Reshaping a nanobody against a ribosomal subunit interface protein

The starting design is a nanobody set against a ribosomal subunit interface protein from Mycoplasmatota, or possibly one domain of it. All the structures and binding effects described here are computed, and none is measured.

Target: MNFTIRWKDCKKSDAIANHLQNKMDNFQDFHFVEDDGKVEIVYYAKQNKYTCRMNVHVKTKGIIRAEANAYDVITSINDCANKITDQLRRVKTQFKDR

Starting nanobody: QVQLQESGGGLEQAGDSLRLSCAASGLTYNVPVAGWFRQAPGKEREFVAYISFSGKRTYYTNSVKGRFTISRDNAKNTVYLQMNSLKPEDTAVYYCARTKRSREVVRESLYIYWGQGTQVTVSS

Predicted complex (target, then binder):
């Protein structure tokens, strides 16, 4: 998937970006997912937490969004991606009901 | 910056097999889809195959379906083209390439990084 990453209050990481690419690529197992997305990775020092936010464009539905918080960045990404996948499964059901 | 290097080209007989490799230097997360193209003498460069970042989605031009297999090893940052049952019409310079797009990426204009090419020659 073509997507942009915004890094806020945390260091860019090529390893994290590759992990994100694998997650974003899996969303395209759903044929109605478009080739456009946005990811934000934020570190909140007071809570010692990372937040991952994802925007994914879906044909006929517009933008699907999710966020997740965790003490480590990889868990925040995985949880965020799972929330997106759950929404994509619901969209798939709607297309079949047509 | 991404640099791509093809290897494994050579001279083969019809019916033989050959494996091409495309090693990338640099980080390729921004160009997740890899493709193979080929250019026969006097012809336009044509699409052969592409593979998604995860490797789950592959696509082949009709003339190579069932004979060629695209694969990748992301730990080695390398993409492969296994060419079985070679025919004289497979004779071409083979190029690997990378694109930001992830679907229907059969047009060469969508690819932004290119290798130098490797010659494959298949004799009857």
């Amino acid at each position: 998937m073509n997507f942009t990453i915004r890094w806020k209050d945390c260091k860019k990481s090529d390893a994290i970006a590759n992990h994100l690419q694998n997650k974003m690529d899996n969303f395209q197992d759903f044929h109605f997912v478009e080739d456009d997305g946005k990811v934000e990775i934020v570190y909140y020092a007071k809570q010692n937490k990372y937040t991952c936010r994802m925007n994914v464009h879906v044909k006929t539905k517009g933008i699907i969004r999710a966020e997740a918080n965790a003490y480590d960045v990889i868990t925040s990404i995985n949880d965020c991606a799972n929330k997106i996948t759950d929404q994509l499964r619901r969209v798939k059901t709607q297309f079949k009901d047509r | 910056q991404v640099q791509l290097q093809e290897s494994g080209g050579g001279l083969e007989q019809a019916g033989d097999s050959l494996r091409l490799s495309c090693a990338a230097s640099g980080l390729t997360y921004n160009v997740p889809v890899a493709g193979w193209f080929r250019q026969a003498p006097g012809k336009e460069r044509e699409f052969v195959a592409y593979i998604s970042f995860s490797g789950k989605r592959t696509y082949y031009t009709n003339s190579v379906k069932g004979r060629f297999t695209i694969s990748r090893d992301n730990a080695k940052n390398t993409v492969y083209l296994q060419m079985n049952s070679l025919k004289p019409e497979d004779t071409a310079v083979y190029y690997c390439a990378r694109t930001k797009r992830s679907r229907e990426v059969v047009r060469e204009s969508l690819y932004i990084y290119w290798g130098q090419g490797t010659q494959v020659t298949v004799s009857s």

Residues are numbered sequentially along each chain, without an antibody numbering scheme. The nanobody lies along a target helix and the loop after it. CDR1 sits near target D14, A17 and Q21, CDR2 covers the helix from Q21 to D29, and CDR3 reaches from Q28 to D35. Each variant swaps nanobody residues in the reference, meaning the best design so far.

1. S102->G removes a CDR3 hydroxyl. The serine hydrogen-bonds to target Q28 and D35, also reaching D35 through its backbone. The variant ranks worse in the prediction and has no reliable placement on the target. Glycine may cost both side-chain bonding and loop stiffness.

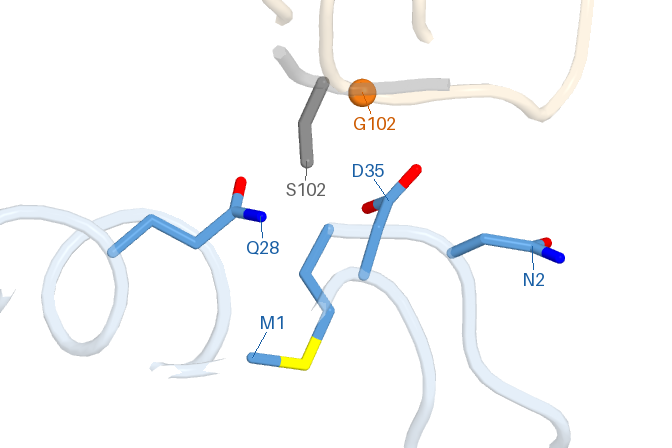
S102->G near target Q28 and D35, with the old side chain gray, the new one orange and target residues blue. Throughout, dashed lines are the polar contacts of just the one model drawn; some don't hold up in repeat predictions, and the text doesn't count them.

2. R103->Y replaces a CDR3 arginine that hydrogen-bonds to the backbone of target Q28, F30, H31 and V33 and rests against Q28 and H31. Predicted affinity is far lower, and the binding mode becomes uncertain. Arginine can donate hydrogen bonds to several carbonyls at once, which tyrosine probably cannot imitate.

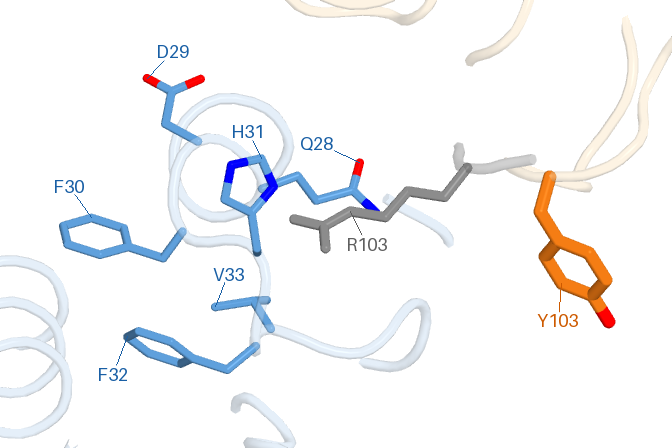
R103->Y beside target Q28, F30, H31 and V33.

3. R103->F offers a plain aromatic ring to the same stretch of target backbone. It comes out far behind in the prediction, with no dependable arrangement. Phenylalanine has no side-chain donor, so the carbonyls presumably go without a partner.

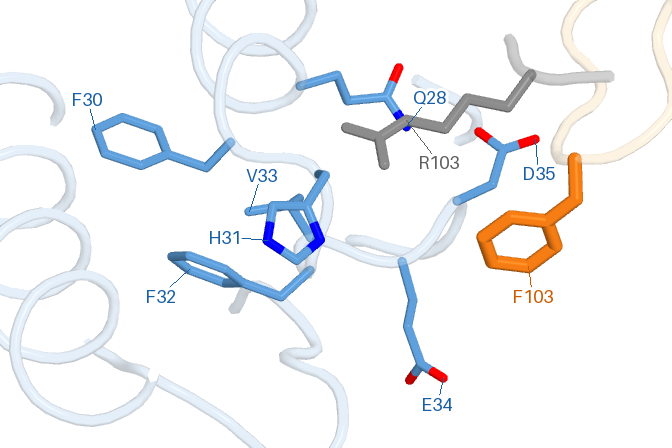
R103->F overlaid on the reference pose, near target Q28, F30, H31 and V33.

4. R57->G strips a CDR2 side chain that forms salt bridges with target D25 and D29, bonds to the D25 backbone and leans on Q28. The variant is expected to be a much weaker binder, and its placement is unresolved. Glycine likely leaves this part of the helix uncovered.

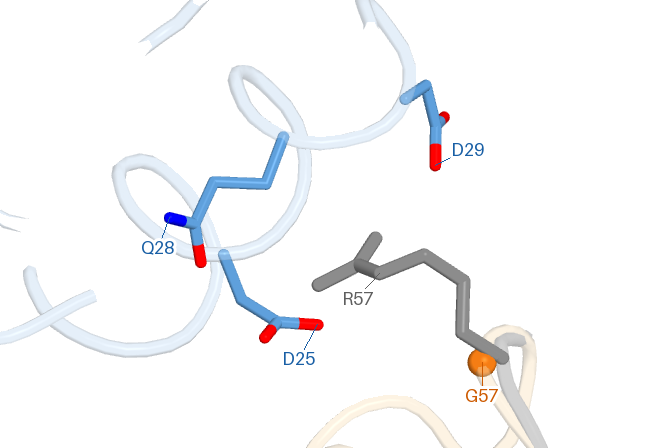
R57->G overlaid on the reference pose, with target D25, Q28 and D29.

5. R101->K changes the CDR3 residue that makes a salt bridge with target D35, while keeping its charge. The swap is predicted to be helpful, and this variant becomes the reference. The lysine only grazes D35, so the contacts do not explain the gain.

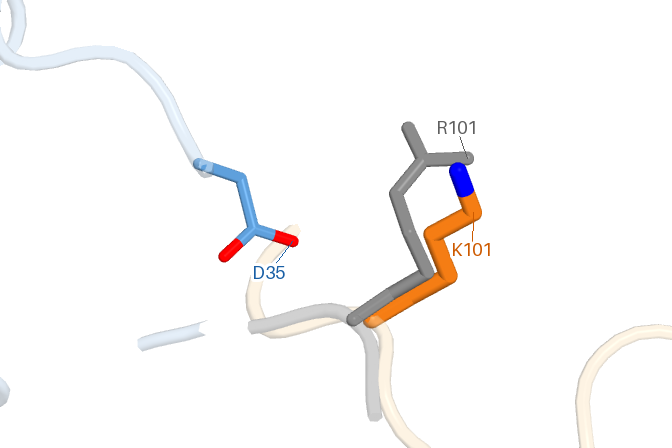
R101->K beside target D35.

6. K100->H alters a CDR3 lysine in faint contact with target N2 and D35. The variant ranks far worse, and the modelled complex is unreliable. Such light contacts explain little, though the lysine's charge or reach may matter near acidic D35.

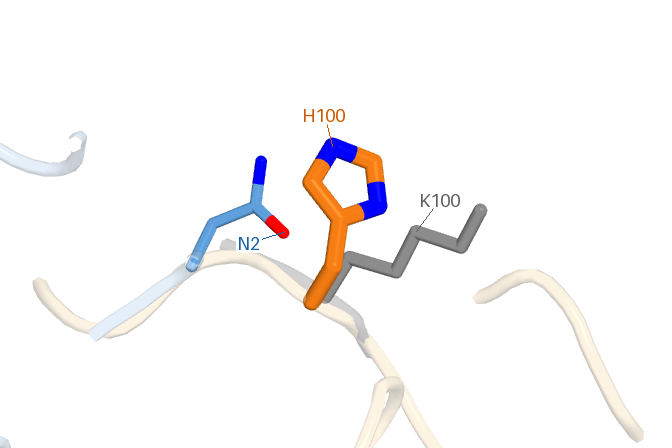
K100->H beside target N2.

7. L27->K/S102->T/R103->L touches CDR1 and CDR3. L27 lies against target D14, S102 bonds to Q28 and D35, and R103 bonds to the backbone of Q28, F30 and V33. Together the swaps are predicted to be very harmful, leaving no clear binding mode. Losing the arginine is a plausible cause, but the three effects cannot be separated.

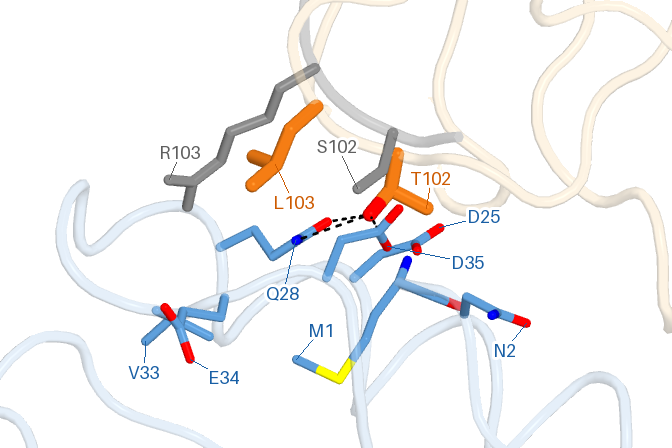
S102->T and R103->L near target Q28, V33 and D35.

8. L27->R/S54->N/R57->Y changes the leucine against target D14, the serine hydrogen-bonded to D25, and the arginine bridging D25 and D29. The combination comes out ahead in the prediction and is the new reference. R27 adds a salt bridge with D14. N54 keeps the backbone bond to D25, nestles against N22 and D25, and bonds to N26. Y57 rests on Q28 and hydrogen-bonds to D29. Elsewhere, nanobody F53 trades packing against D25 for a backbone bond to it, while Y29 and S102 lose bonds to target Q21 and Q28, respectively. Broader polar coverage of the helix may outweigh the lost salt bridges, but no single swap can take the credit.

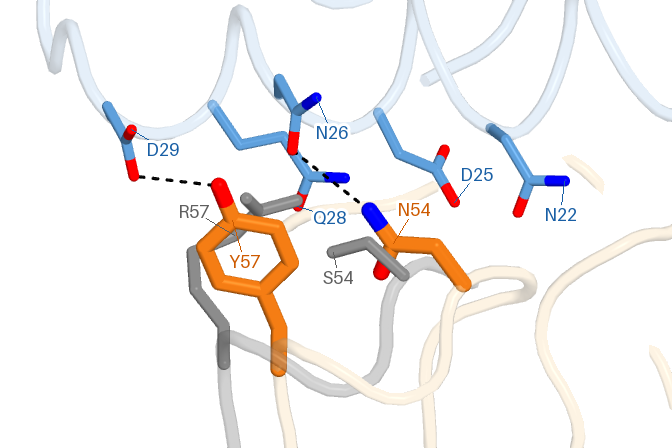
R57->Y and S54->N along target N22, D25, N26, Q28 and D29.

9. R103->F is tried in this new setting, where the arginine bonds to the backbone of target F30 and V33 and touches H31. Predicted affinity is again far lower, with no trustworthy placement. The changes in the other loops apparently do not relieve the need for a donor here.

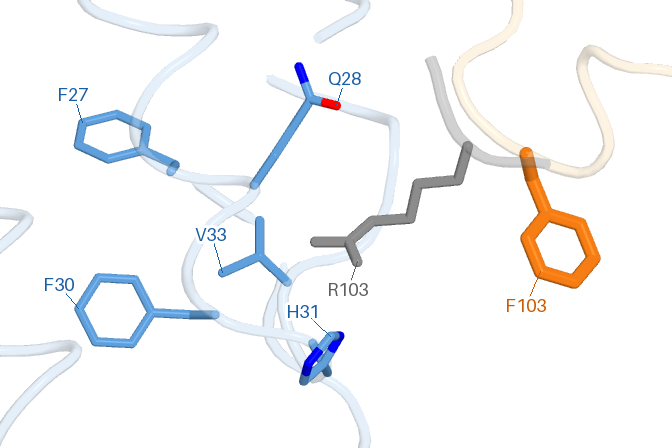
R103->F overlaid on the reference pose, beside target F30, H31 and V33.

10. N54->D turns an amide into an acid where the nanobody meets target N22, D25 and N26. The swap is predicted to be very harmful, and the pose is uncertain. Since the shape hardly changes, the likely trouble is a lost donor and a negative charge beside D25.

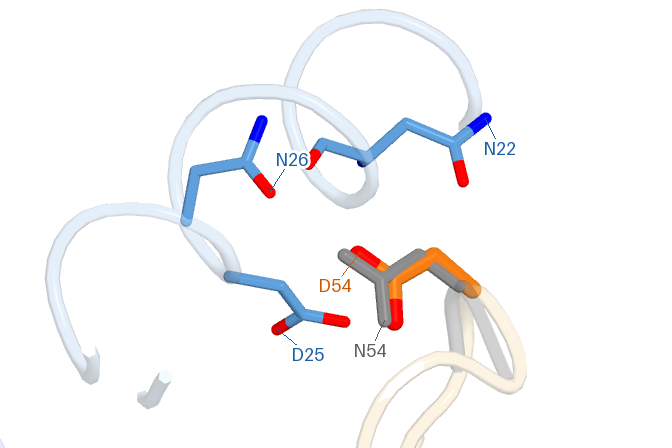
N54->D overlaid on the reference pose, with target N22, D25 and N26.

11. R27->H/F53->W/N54->H affects the salt bridge to target D14, the ring against N18, Q21 and N22, and the bond to N26. This variant falls far behind in the prediction and cannot be placed with confidence. Larger rings might crowd the helix, although any of the swaps could be responsible.

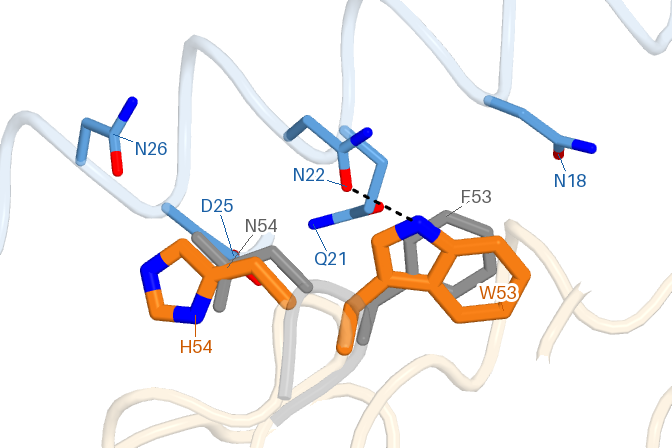
F53->W and N54->H beside target N18, Q21, N22, D25 and N26.

12. R27->Y/Y29->H/Y57->W replaces the residues facing target D14, A17 and the Q28 and D29 pair, respectively. A much weaker binder is expected, with an unsettled binding mode. The lost charge at 27 or the lost hydroxyl at 57 could contribute, but neither is tested alone.

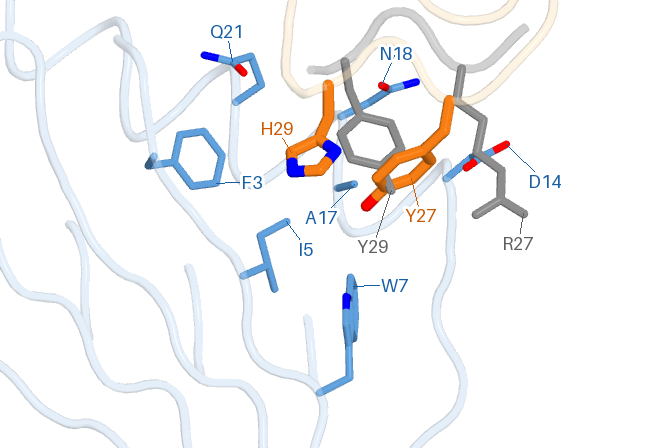
Y29->H and R27->Y near target I5, D14, A17 and Q21.

13. N54->K/K56->R/K100->D changes the asparagine bonded to target N26, the lysine salt-bridged to D29, and the lysine brushing N2 and D35. The variant ranks far worse and yields no credible model of the complex. An acid near D35 or a long side chain in the close fit at 54 may be at fault, though the cause is not isolated.

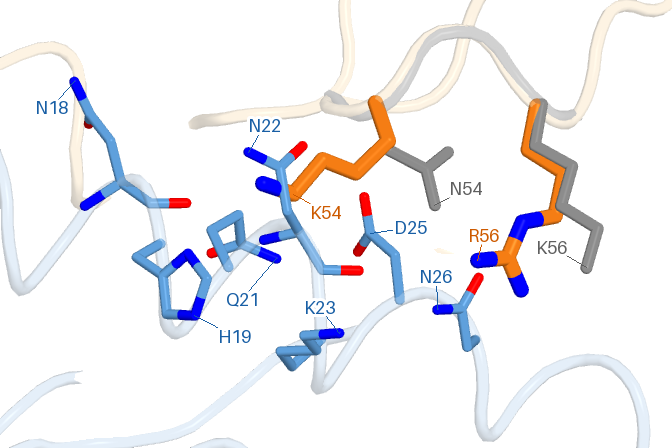
N54->K and K56->R overlaid on the reference pose, near target N22, D25 and N26.

14. V106->E puts an acid at a CDR3 position with no consistent target contact. Predicted affinity is higher, so the variant takes over as the reference. The glutamate also stays clear of the target, but nanobody Y57 now lies against target D25, and nanobody R103 against D35. The effect may be indirect, perhaps through the shape of the loop.

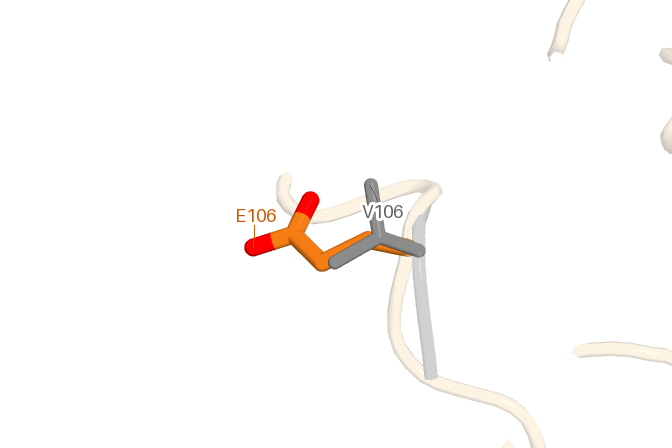
V106->E, with no target residue close enough to be drawn.

15. Y57->I replaces a ring that now spans target D25, N26, Q28 and D29, bonding to the N26 backbone and to D29. The variant comes out far behind in the prediction. Isoleucine only skims Q28. Nanobody N54 loses its hold on target N22, and R103 its contact with D35. New contacts from K56 to target N26 and from S102 to target M1 do not compensate. Position 57 seems to need reach and hydrogen bonding, which tyrosine and arginine offer and isoleucine and glycine lack.

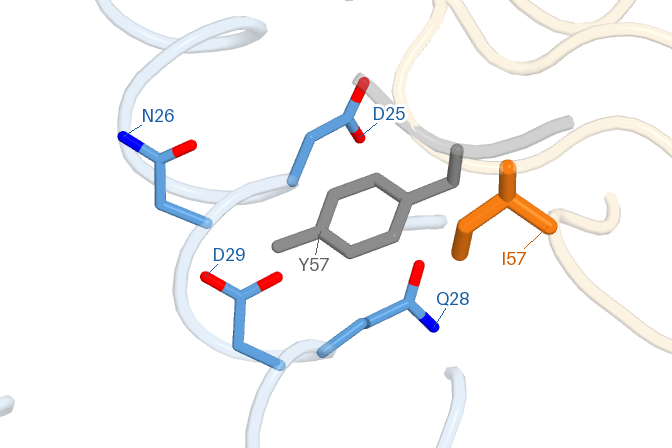
Y57->I beside target D25, N26, Q28 and D29.

16. K56->Y exchanges the CDR2 lysine that pairs with target D29 for a neutral ring. Predicted affinity is much lower, and the placement is doubtful. The salt bridge is the obvious loss, perhaps a costly one now that position 57 is also uncharged.

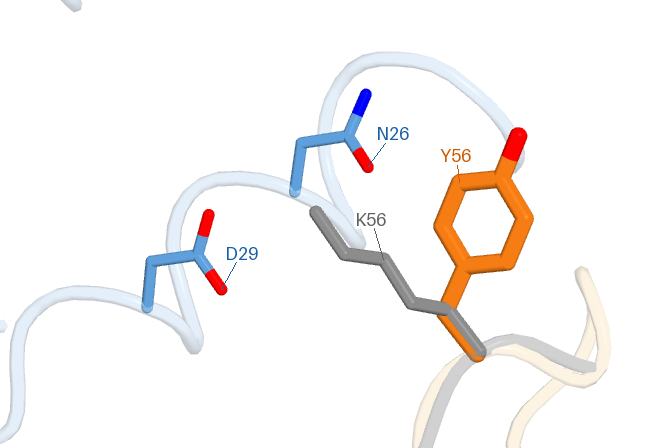
K56->Y overlaid on the reference pose, with target N26 and D29.

17. F53->N puts a small amide in place of the ring lying across target N18, Q21 and N22, at a position whose backbone bonds to D25. The variant ranks far worse, with no convincing pose. Although these target residues are polar, a broad ring probably covers them better than asparagine can.

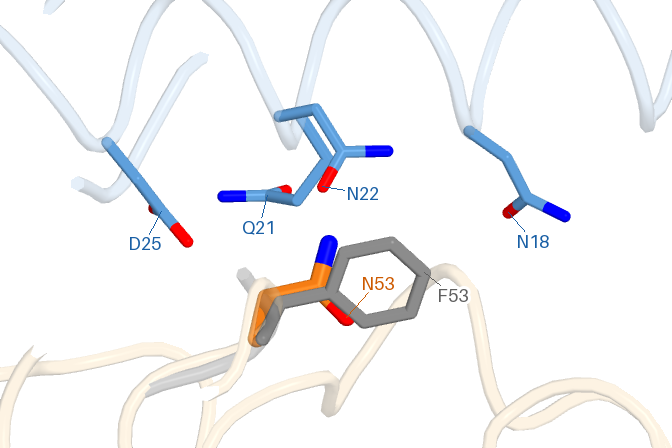
F53->N overlaid on the reference pose, near target N18, Q21, N22 and D25.

18. S102->G returns, now that the serine's only bond is from its backbone to target D35. The variant is expected to be a weaker binder. Glycine keeps that bond and adds a backbone bond to Q28, while nanobody N54 loses its bond to the target N22 backbone. With no serine side-chain bond to lose here, added loop flexibility is the explanation that better fits both glycine variants.

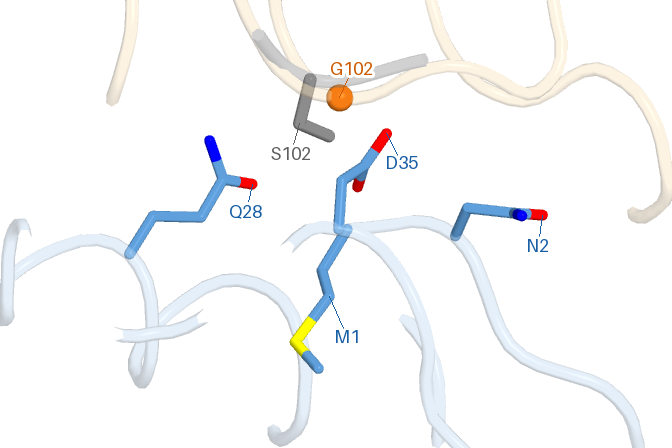
S102->G near target M1, N2, Q28 and D35.

19. F53->L/N54->L/R103->I places aliphatic side chains at the ring against target N18, Q21 and N22, the amide bonded to N22 and N26, and the arginine holding the V33 backbone. The set is predicted to be very harmful, and no pose is well supported. Lost hydrogen bonds are a likely reason, though the swaps' shares are unknown.

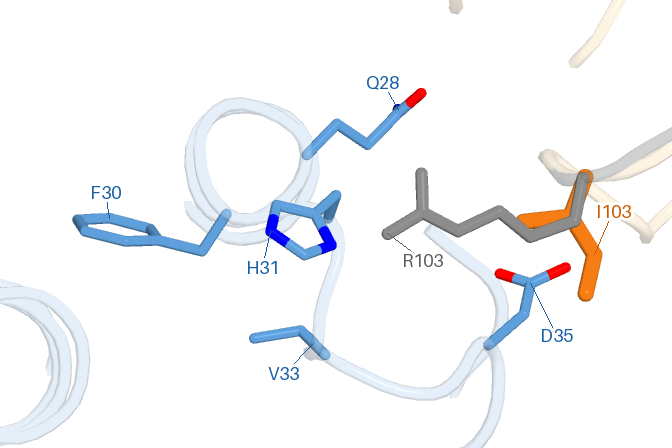
R103->I overlaid on the reference pose, beside target F30, H31, V33 and D35.

The best design overall is variant 14, carrying L27->R/S54->N/R57->Y/R101->K/V106->E. It ranks far better than the start in the prediction, and its modelled interface is confident.

Final nanobody: QVQLQESGGGLEQAGDSLRLSCAASGRTYNVPVAGWFRQAPGKEREFVAYISFNGKYTYYTNSVKGRFTISRDNAKNTVYLQMNSLKPEDTAVYYCARTKKSREVERESLYIYWGQGTQVTVSS

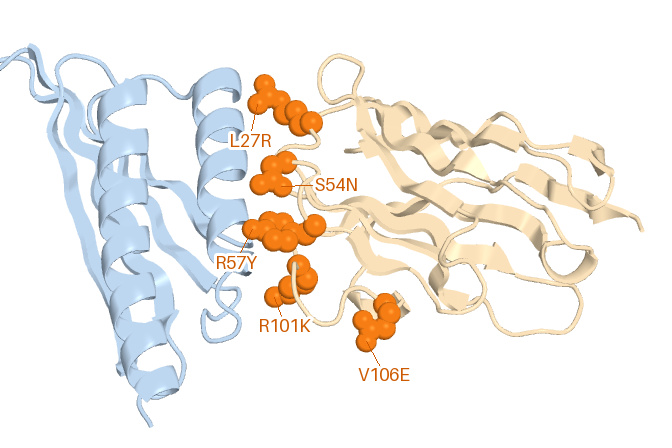
The final complex, with the target pale blue, the nanobody pale orange and the side chains that differ from the start as orange spheres.

The predictions favor a binder whose CDR2 covers the target helix from N18 to D29. That means an aromatic ring at 53 over target N18, Q21 and N22, a neutral hydrogen-bonding residue such as asparagine at 54, a lysine at 56 for D29, and a long, hydrogen-bonding side chain such as tyrosine at 57. Nanobody Y29, P32 and Y50 add contacts with target D14, Q21 and Q28, respectively. The case for R27 is less certain, since it arrives with other swaps and its salt bridge is not among the final model's contacts.

In CDR3, the predictions favor arginine at 103 to bond with the target's loop backbone, serine at 102 beside target D35, and lysine at 100 near target N2. Lysine at 101 and glutamate at 106 are also preferred, for reasons direct contacts do not reveal. The predictions argue against an acid facing target D25, glycine at 57 or 102, histidine at 100, and swaps that give up the donor or charge at 56, 57 or 103 for hydrophobic bulk.